Biochemist: The target is thioredoxin-dependent peroxiredoxin: MLEPGDKAPEFCLKGIDKKGKEGEFCLKDLIGGKKPLVLYFYPKDNTPGCTKEACDFRDNMNRITRLATVVGVSPDSVKSHQNFQKKHSLNFILLSDPDKEVLKAYGAWGEKKLYGKTREGVIRTTFIISPDGMIKKVWRNVKVKGHVDSVIEALKEI

The starting minibinder is: DSEIARLERQLSRLQERAIAKKARMGGHMPHEDEDQAFAARHVRRIRRAQQAGDDEATKRLIRELQARLRRVLAQ

Structural biologist: Every structure and binding outcome here comes from computation rather than experiment.

Biochemist: What does A39G do to the binder?

Structural biologist: It is predicted to weaken binding greatly. A39, in helix 2, rests against target Y115, and with glycine no reliable bound structure emerges. Losing the methyl group probably removes support for the aromatic ring, and glycine may also loosen the helix.

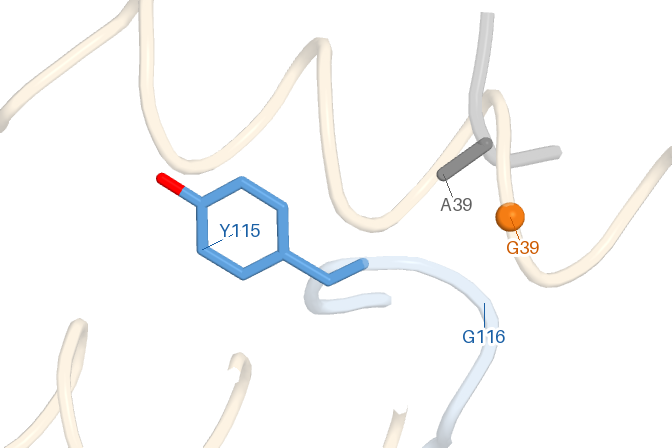
A39G laid onto the earlier design's pose near Y115 and G116, with the old side chain gray, the new one orange and target residues blue. Throughout, dashed lines are the polar contacts of just the one model drawn; a bond that most other predictions lack is treated as absent in the text.

Biochemist: And K22H?

Structural biologist: The modelled interaction gets much stronger, and this variant becomes the incumbent, the best design so far. Both lysine and histidine at this helix 1 position touch target L114 and Y115. A compact, mostly neutral ring may suit those hydrophobic side chains better than a flexible, charged lysine.

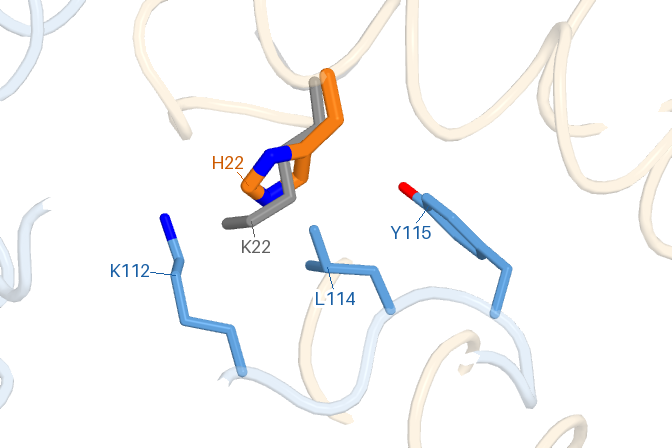
K22H with target K112, L114 and Y115.

Biochemist: How does D35S compare with that incumbent?

Structural biologist: It is a poorer predicted binder, so D35 stays. Aspartate and serine alike only graze target Y115 from helix 2, and the contacts don't explain the loss.

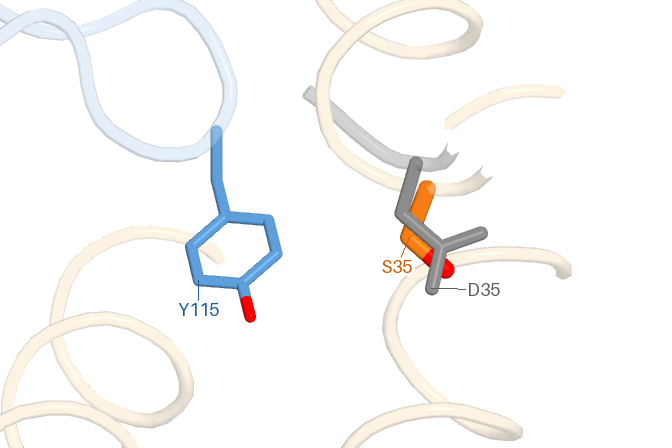
D35S with target Y115.

Biochemist: What about Q36Y?

Structural biologist: It underperforms badly in silico. Q36, in helix 2, lies against target L114 and Y115 and hydrogen bonds to the Y115 backbone. With tyrosine, the binder's placement becomes uncertain. I infer that a bulky ring cannot reproduce glutamine's combination of close fit and polar contact.

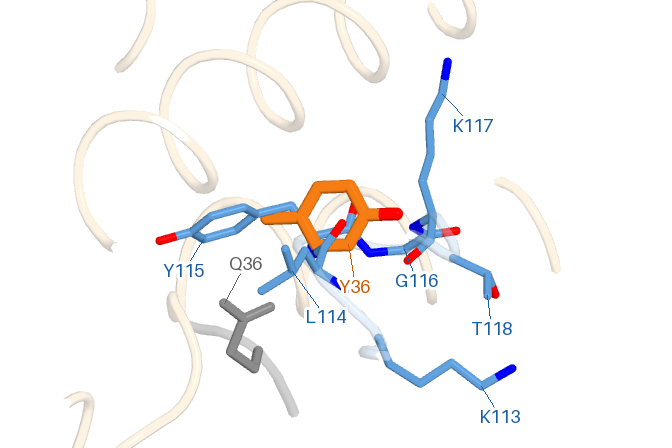
Q36Y laid onto the earlier design's pose, with target K113 through T118.

Biochemist: What happens with I19E/Q36Y?

Structural biologist: The predicted effect is strongly negative, with no dependable binding arrangement. I19, in helix 1, normally nestles against target L114, K117 and R119. Glutamate gives up that hydrophobic surface, but Q36Y alone already causes a large loss, so we cannot tell what I19E contributes.

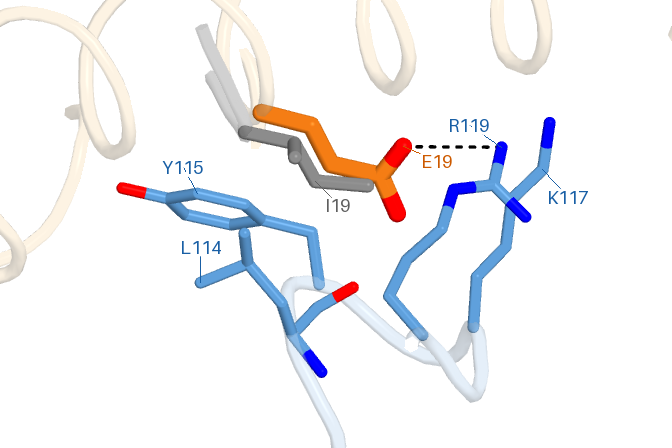
I19E with target L114, Y115, K117 and R119.

Biochemist: How does S12T/E16V fare?

Structural biologist: The modelled interaction gets weaker. In helix 1, S12 hydrogen bonds to target K117, while E16 forms salt bridges with target K117 and R119. Threonine merely brushes the lysine, and valine the arginine. These basic residues seem to favor polar partners, though the cost cannot be divided between the changes.

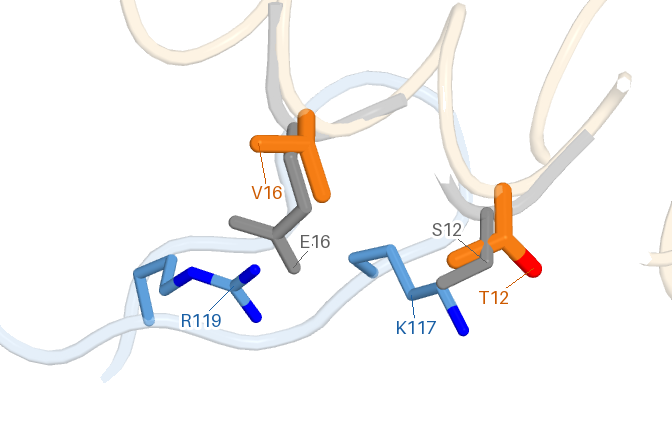
S12T/E16V with target K117 and R119.

Biochemist: And I19V/H22Q?

Structural biologist: That is a far poorer predicted binder, with no trustworthy docked position. Valine shortens the side chain facing target L114, K117 and R119, while glutamine removes the ring beside target L114 and Y115. Both could loosen helix 1's hold on this patch, and either might dominate.

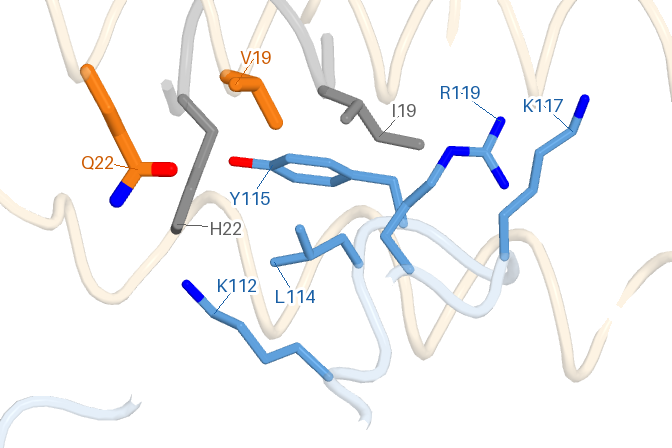
I19V/H22Q laid onto the earlier design's pose, with target K112, L114, Y115, K117 and R119.

Biochemist: What comes of I19Y/R24I?

Structural biologist: It is predicted to weaken binding sharply. Y19 still touches target L114 and R119 and adds a hydrogen bond to the target's E120 backbone, but loses target K117. Position 24, also in helix 1, only skims target T47 and P48 either way. Binder E32 gains a salt bridge with target K143, so new polar contacts do not guarantee a better prediction. Tyrosine may fit poorly, although R24I could share the blame.

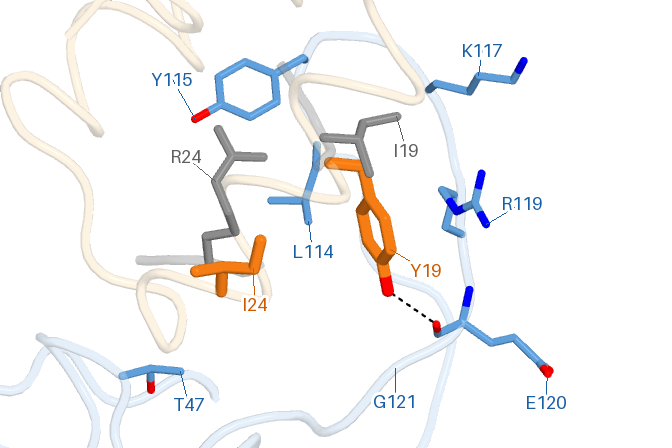
I19Y/R24I with target T47, L114, Y115, K117 and R119 through G121.

Biochemist: What does K21L/H28N give?

Structural biologist: It outperforms the incumbent in silico and replaces it. In the binder's loop, H28 touches target G49, whereas N28 touches both P48 and G49. Position 21, in helix 1, has no consistent target contact before or after. The smaller asparagine may settle better against the start of that target helix, but an indirect benefit from leucine is also possible.

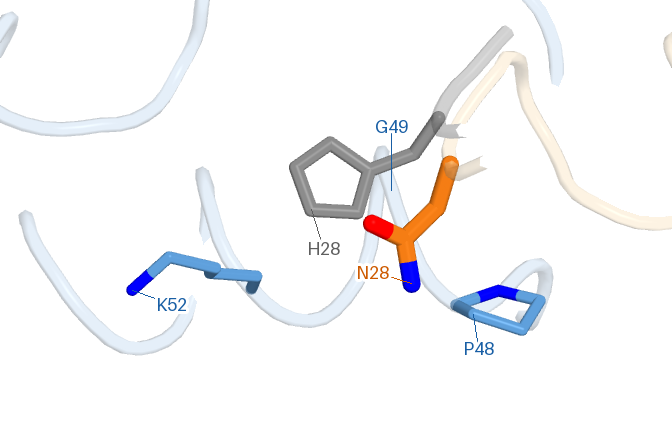
H28N with target P48, G49 and K52.

Biochemist: How about D33A/V43L?

Structural biologist: The predicted effect is negative, and both changes are dropped. Alanine removes the salt bridge from D33 to target K143, while position 43, further along helix 2, meets target G116 as either valine or leucine. Elsewhere, binder E16 gains packing against target K117, and binder N28 loses target P48. The missing charge pair is a plausible cause, though it is not isolated.

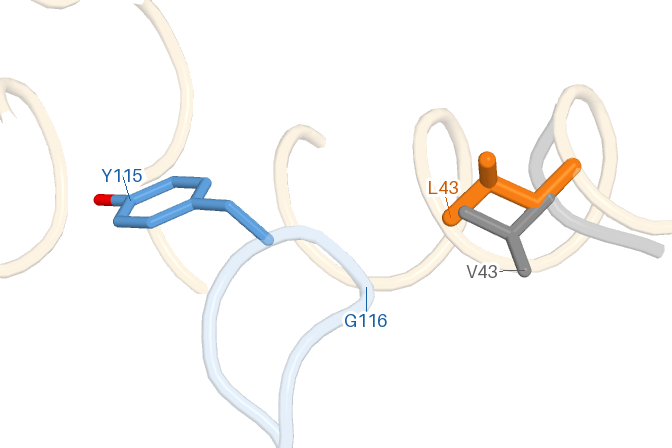
V43L with target Y115 and G116.

Biochemist: And A39T/L73V?

Structural biologist: Predicted binding is essentially unchanged, so the incumbent stands. T39 leans on target Y115 as alanine does, suggesting room for a small branched side chain. Position 73, in helix 3, makes no lasting target contact with either residue. Again, binder E16 gains packing on target K117 and binder N28 loses target P48.

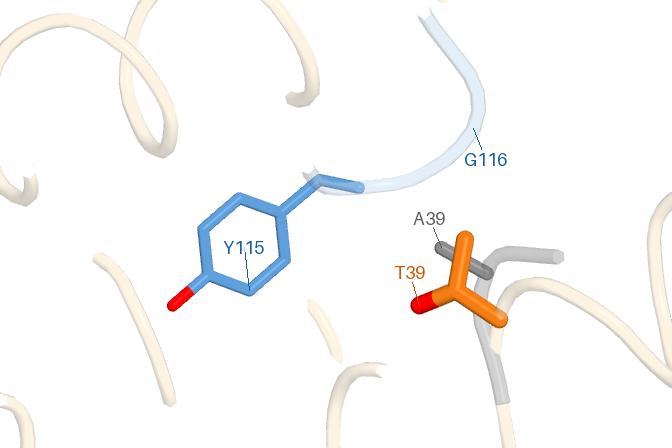
A39T with target Y115 and G116.

Biochemist: What about P30K/L73V?

Structural biologist: This pair is predicted to strengthen binding, and both changes enter the incumbent. Neither loop position 30 nor position 73 steadily touches the target, before or after, and binder N28 loses target G49, so contacts don't account for the gain. Replacing proline might relax the loop, but neither change appears alone.

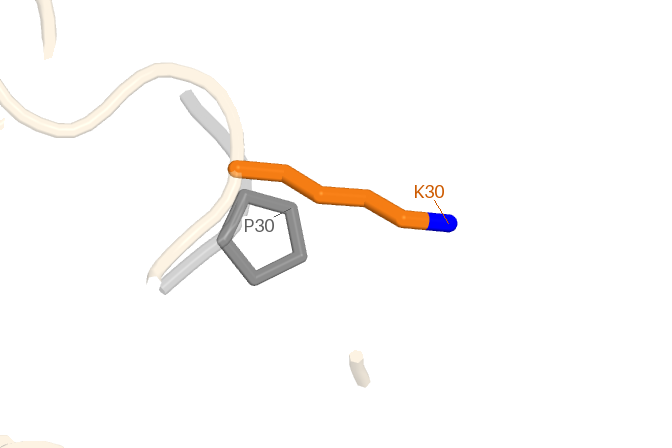
P30K, with no target residue close enough to be drawn.

Biochemist: How does A18W/H22Q turn out?

Structural biologist: The modelled interaction gets much weaker, and the complex has no convincing arrangement. A18, in helix 1, sits against target Y115, where tryptophan may be too large. H22Q also takes away the ring beside target L114 and Y115. Both variants containing it fare badly, but each carries another suspect change.

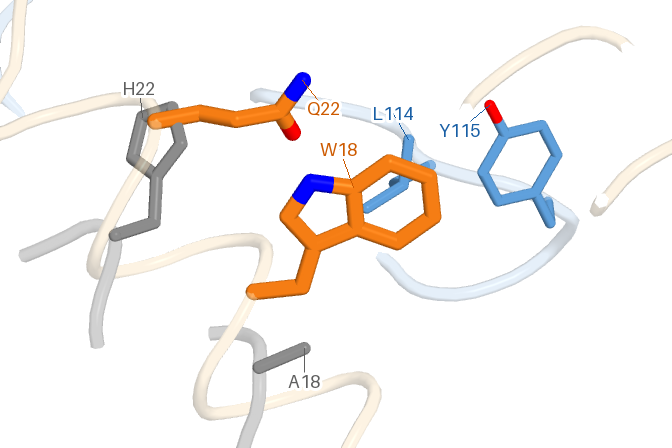
A18W/H22Q with target L114 and Y115.

Biochemist: What does R24Q/V43S do?

Structural biologist: It performs about the same in silico and is not kept. Glutamine, like arginine, makes only glancing contact with target T47 and P48. Serine barely reaches target G116, which valine rests against. Both positions therefore look peripheral, unless their effects cancel.

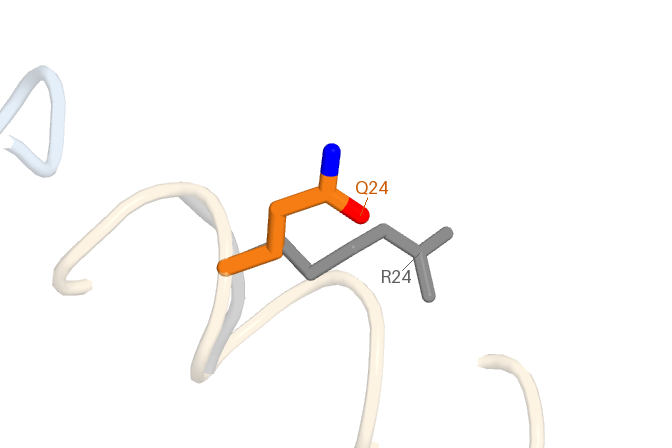
R24Q, with no target residue close enough to be drawn.

Biochemist: And A23E/A39V?

Structural biologist: The predicted effect is neutral, leaving the incumbent in place. Position 23, in helix 1, just grazes target T47 either way. V39 preserves the contact with target Y115, supporting the idea that a small side chain suffices where glycine does not. Binder E16 gains packing on target K117, while binder V43 loses it on target G116.

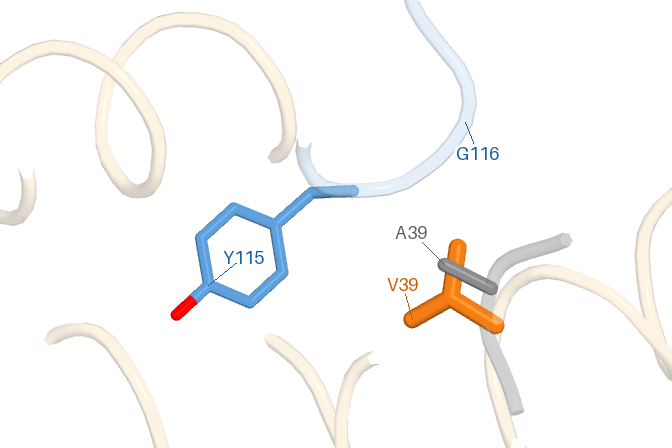
A39V with target Y115 and G116.

Biochemist: Where does I19R/Q36V land?

Structural biologist: It underperforms by a wide margin in silico, with no well-defined bound position. Arginine puts a positive charge where isoleucine meets target L114, K117 and R119, which could repel the basic residues. Valine cannot make glutamine's side-chain hydrogen bond to the target's Y115 backbone. Either could be responsible.

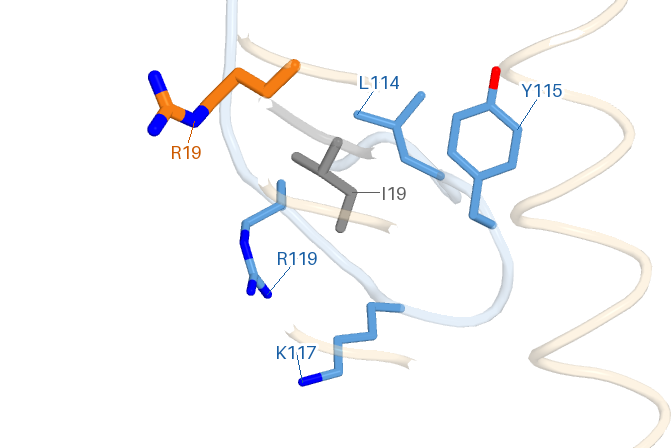
I19R laid onto the earlier design's pose, with target L114, Y115, K117 and R119.

Biochemist: What about Q36D?

Structural biologist: It is a poorer predicted binder. Aspartate keeps a hydrogen bond to the target's Y115 backbone but, being shorter, no longer lies against target L114 and Y115. The hydrogen bond alone seems insufficient, and glutamine's reach probably matters too.

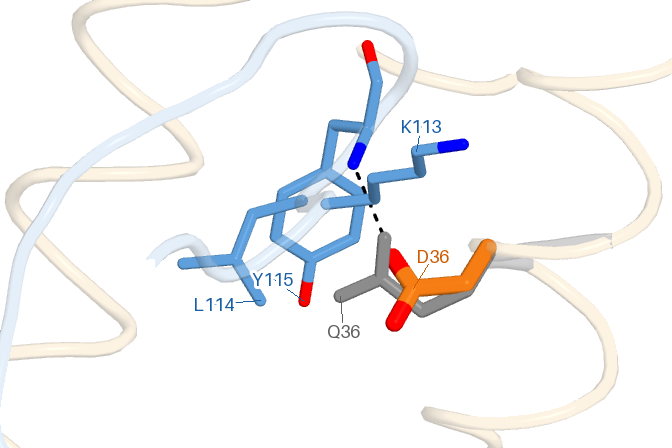
Q36D with target K113, L114 and Y115.

Biochemist: And Q15W/A18G?

Structural biologist: The predicted effect is heavily negative. In helix 1, W15 retains glutamine's hydrogen bond to the target's Y115 backbone and its packing on target K117. However, G18 scarcely reaches target Y115, and binder S12 loses its hydrogen bond to target K117. Tryptophan's bulk, the missing methyl group or a looser helix could each contribute.

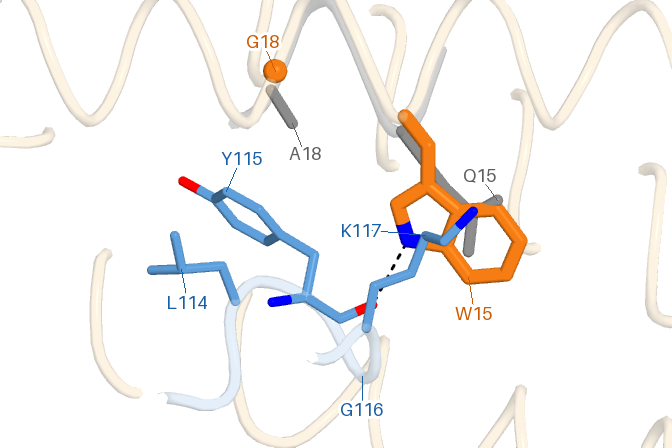
Q15W/A18G with target L114 through K117.

Biochemist: Which design is best overall?

Structural biologist: The one carrying K21L/K22H/H28N/P30K/L73V. It is a far better predicted binder than the start, with a confidently modelled interface. Its sequence is: DSEIARLERQLSRLQERAIALHARMGGNMKHEDEDQAFAARHVRRIRRAQQAGDDEATKRLIRELQARLRRVVAQ

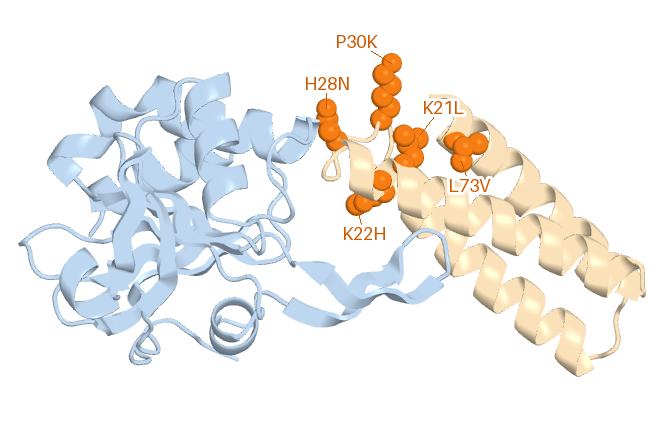
The whole final complex, with the target pale blue, the binder pale orange and side chains that differ from the start as orange spheres.

Biochemist: So what does this target want from a binder?

Structural biologist: The predictions favor a close fit around target L114 and Y115. On the binder, that means histidine at 22, the only change shown to help by itself, and glutamine at 36 for both packing and a backbone hydrogen bond. Position 39 suits alanine and appears to tolerate threonine or valine. Q15, A18 and I19 look worth keeping, although their replacements all come paired with other changes. L69 and V72 also touch target Y115, but are never varied.

Around that center, the predictions favor polar partners for the target's basic residues: binder S12 for K117, E16 for K117 and R119, and D33 for K143. Binder M25 and N28 meet target P48, while the backbones of M25 and G26 hydrogen bond to target G49 and R124, respectively.

They argue against glycine at 39, tyrosine or aspartate at 36 and serine at 35. More tentatively, avoid bulk at 15, glycine or bulk at 18, glutamine at 22, replacing I19, and removing the binder's salt bridges.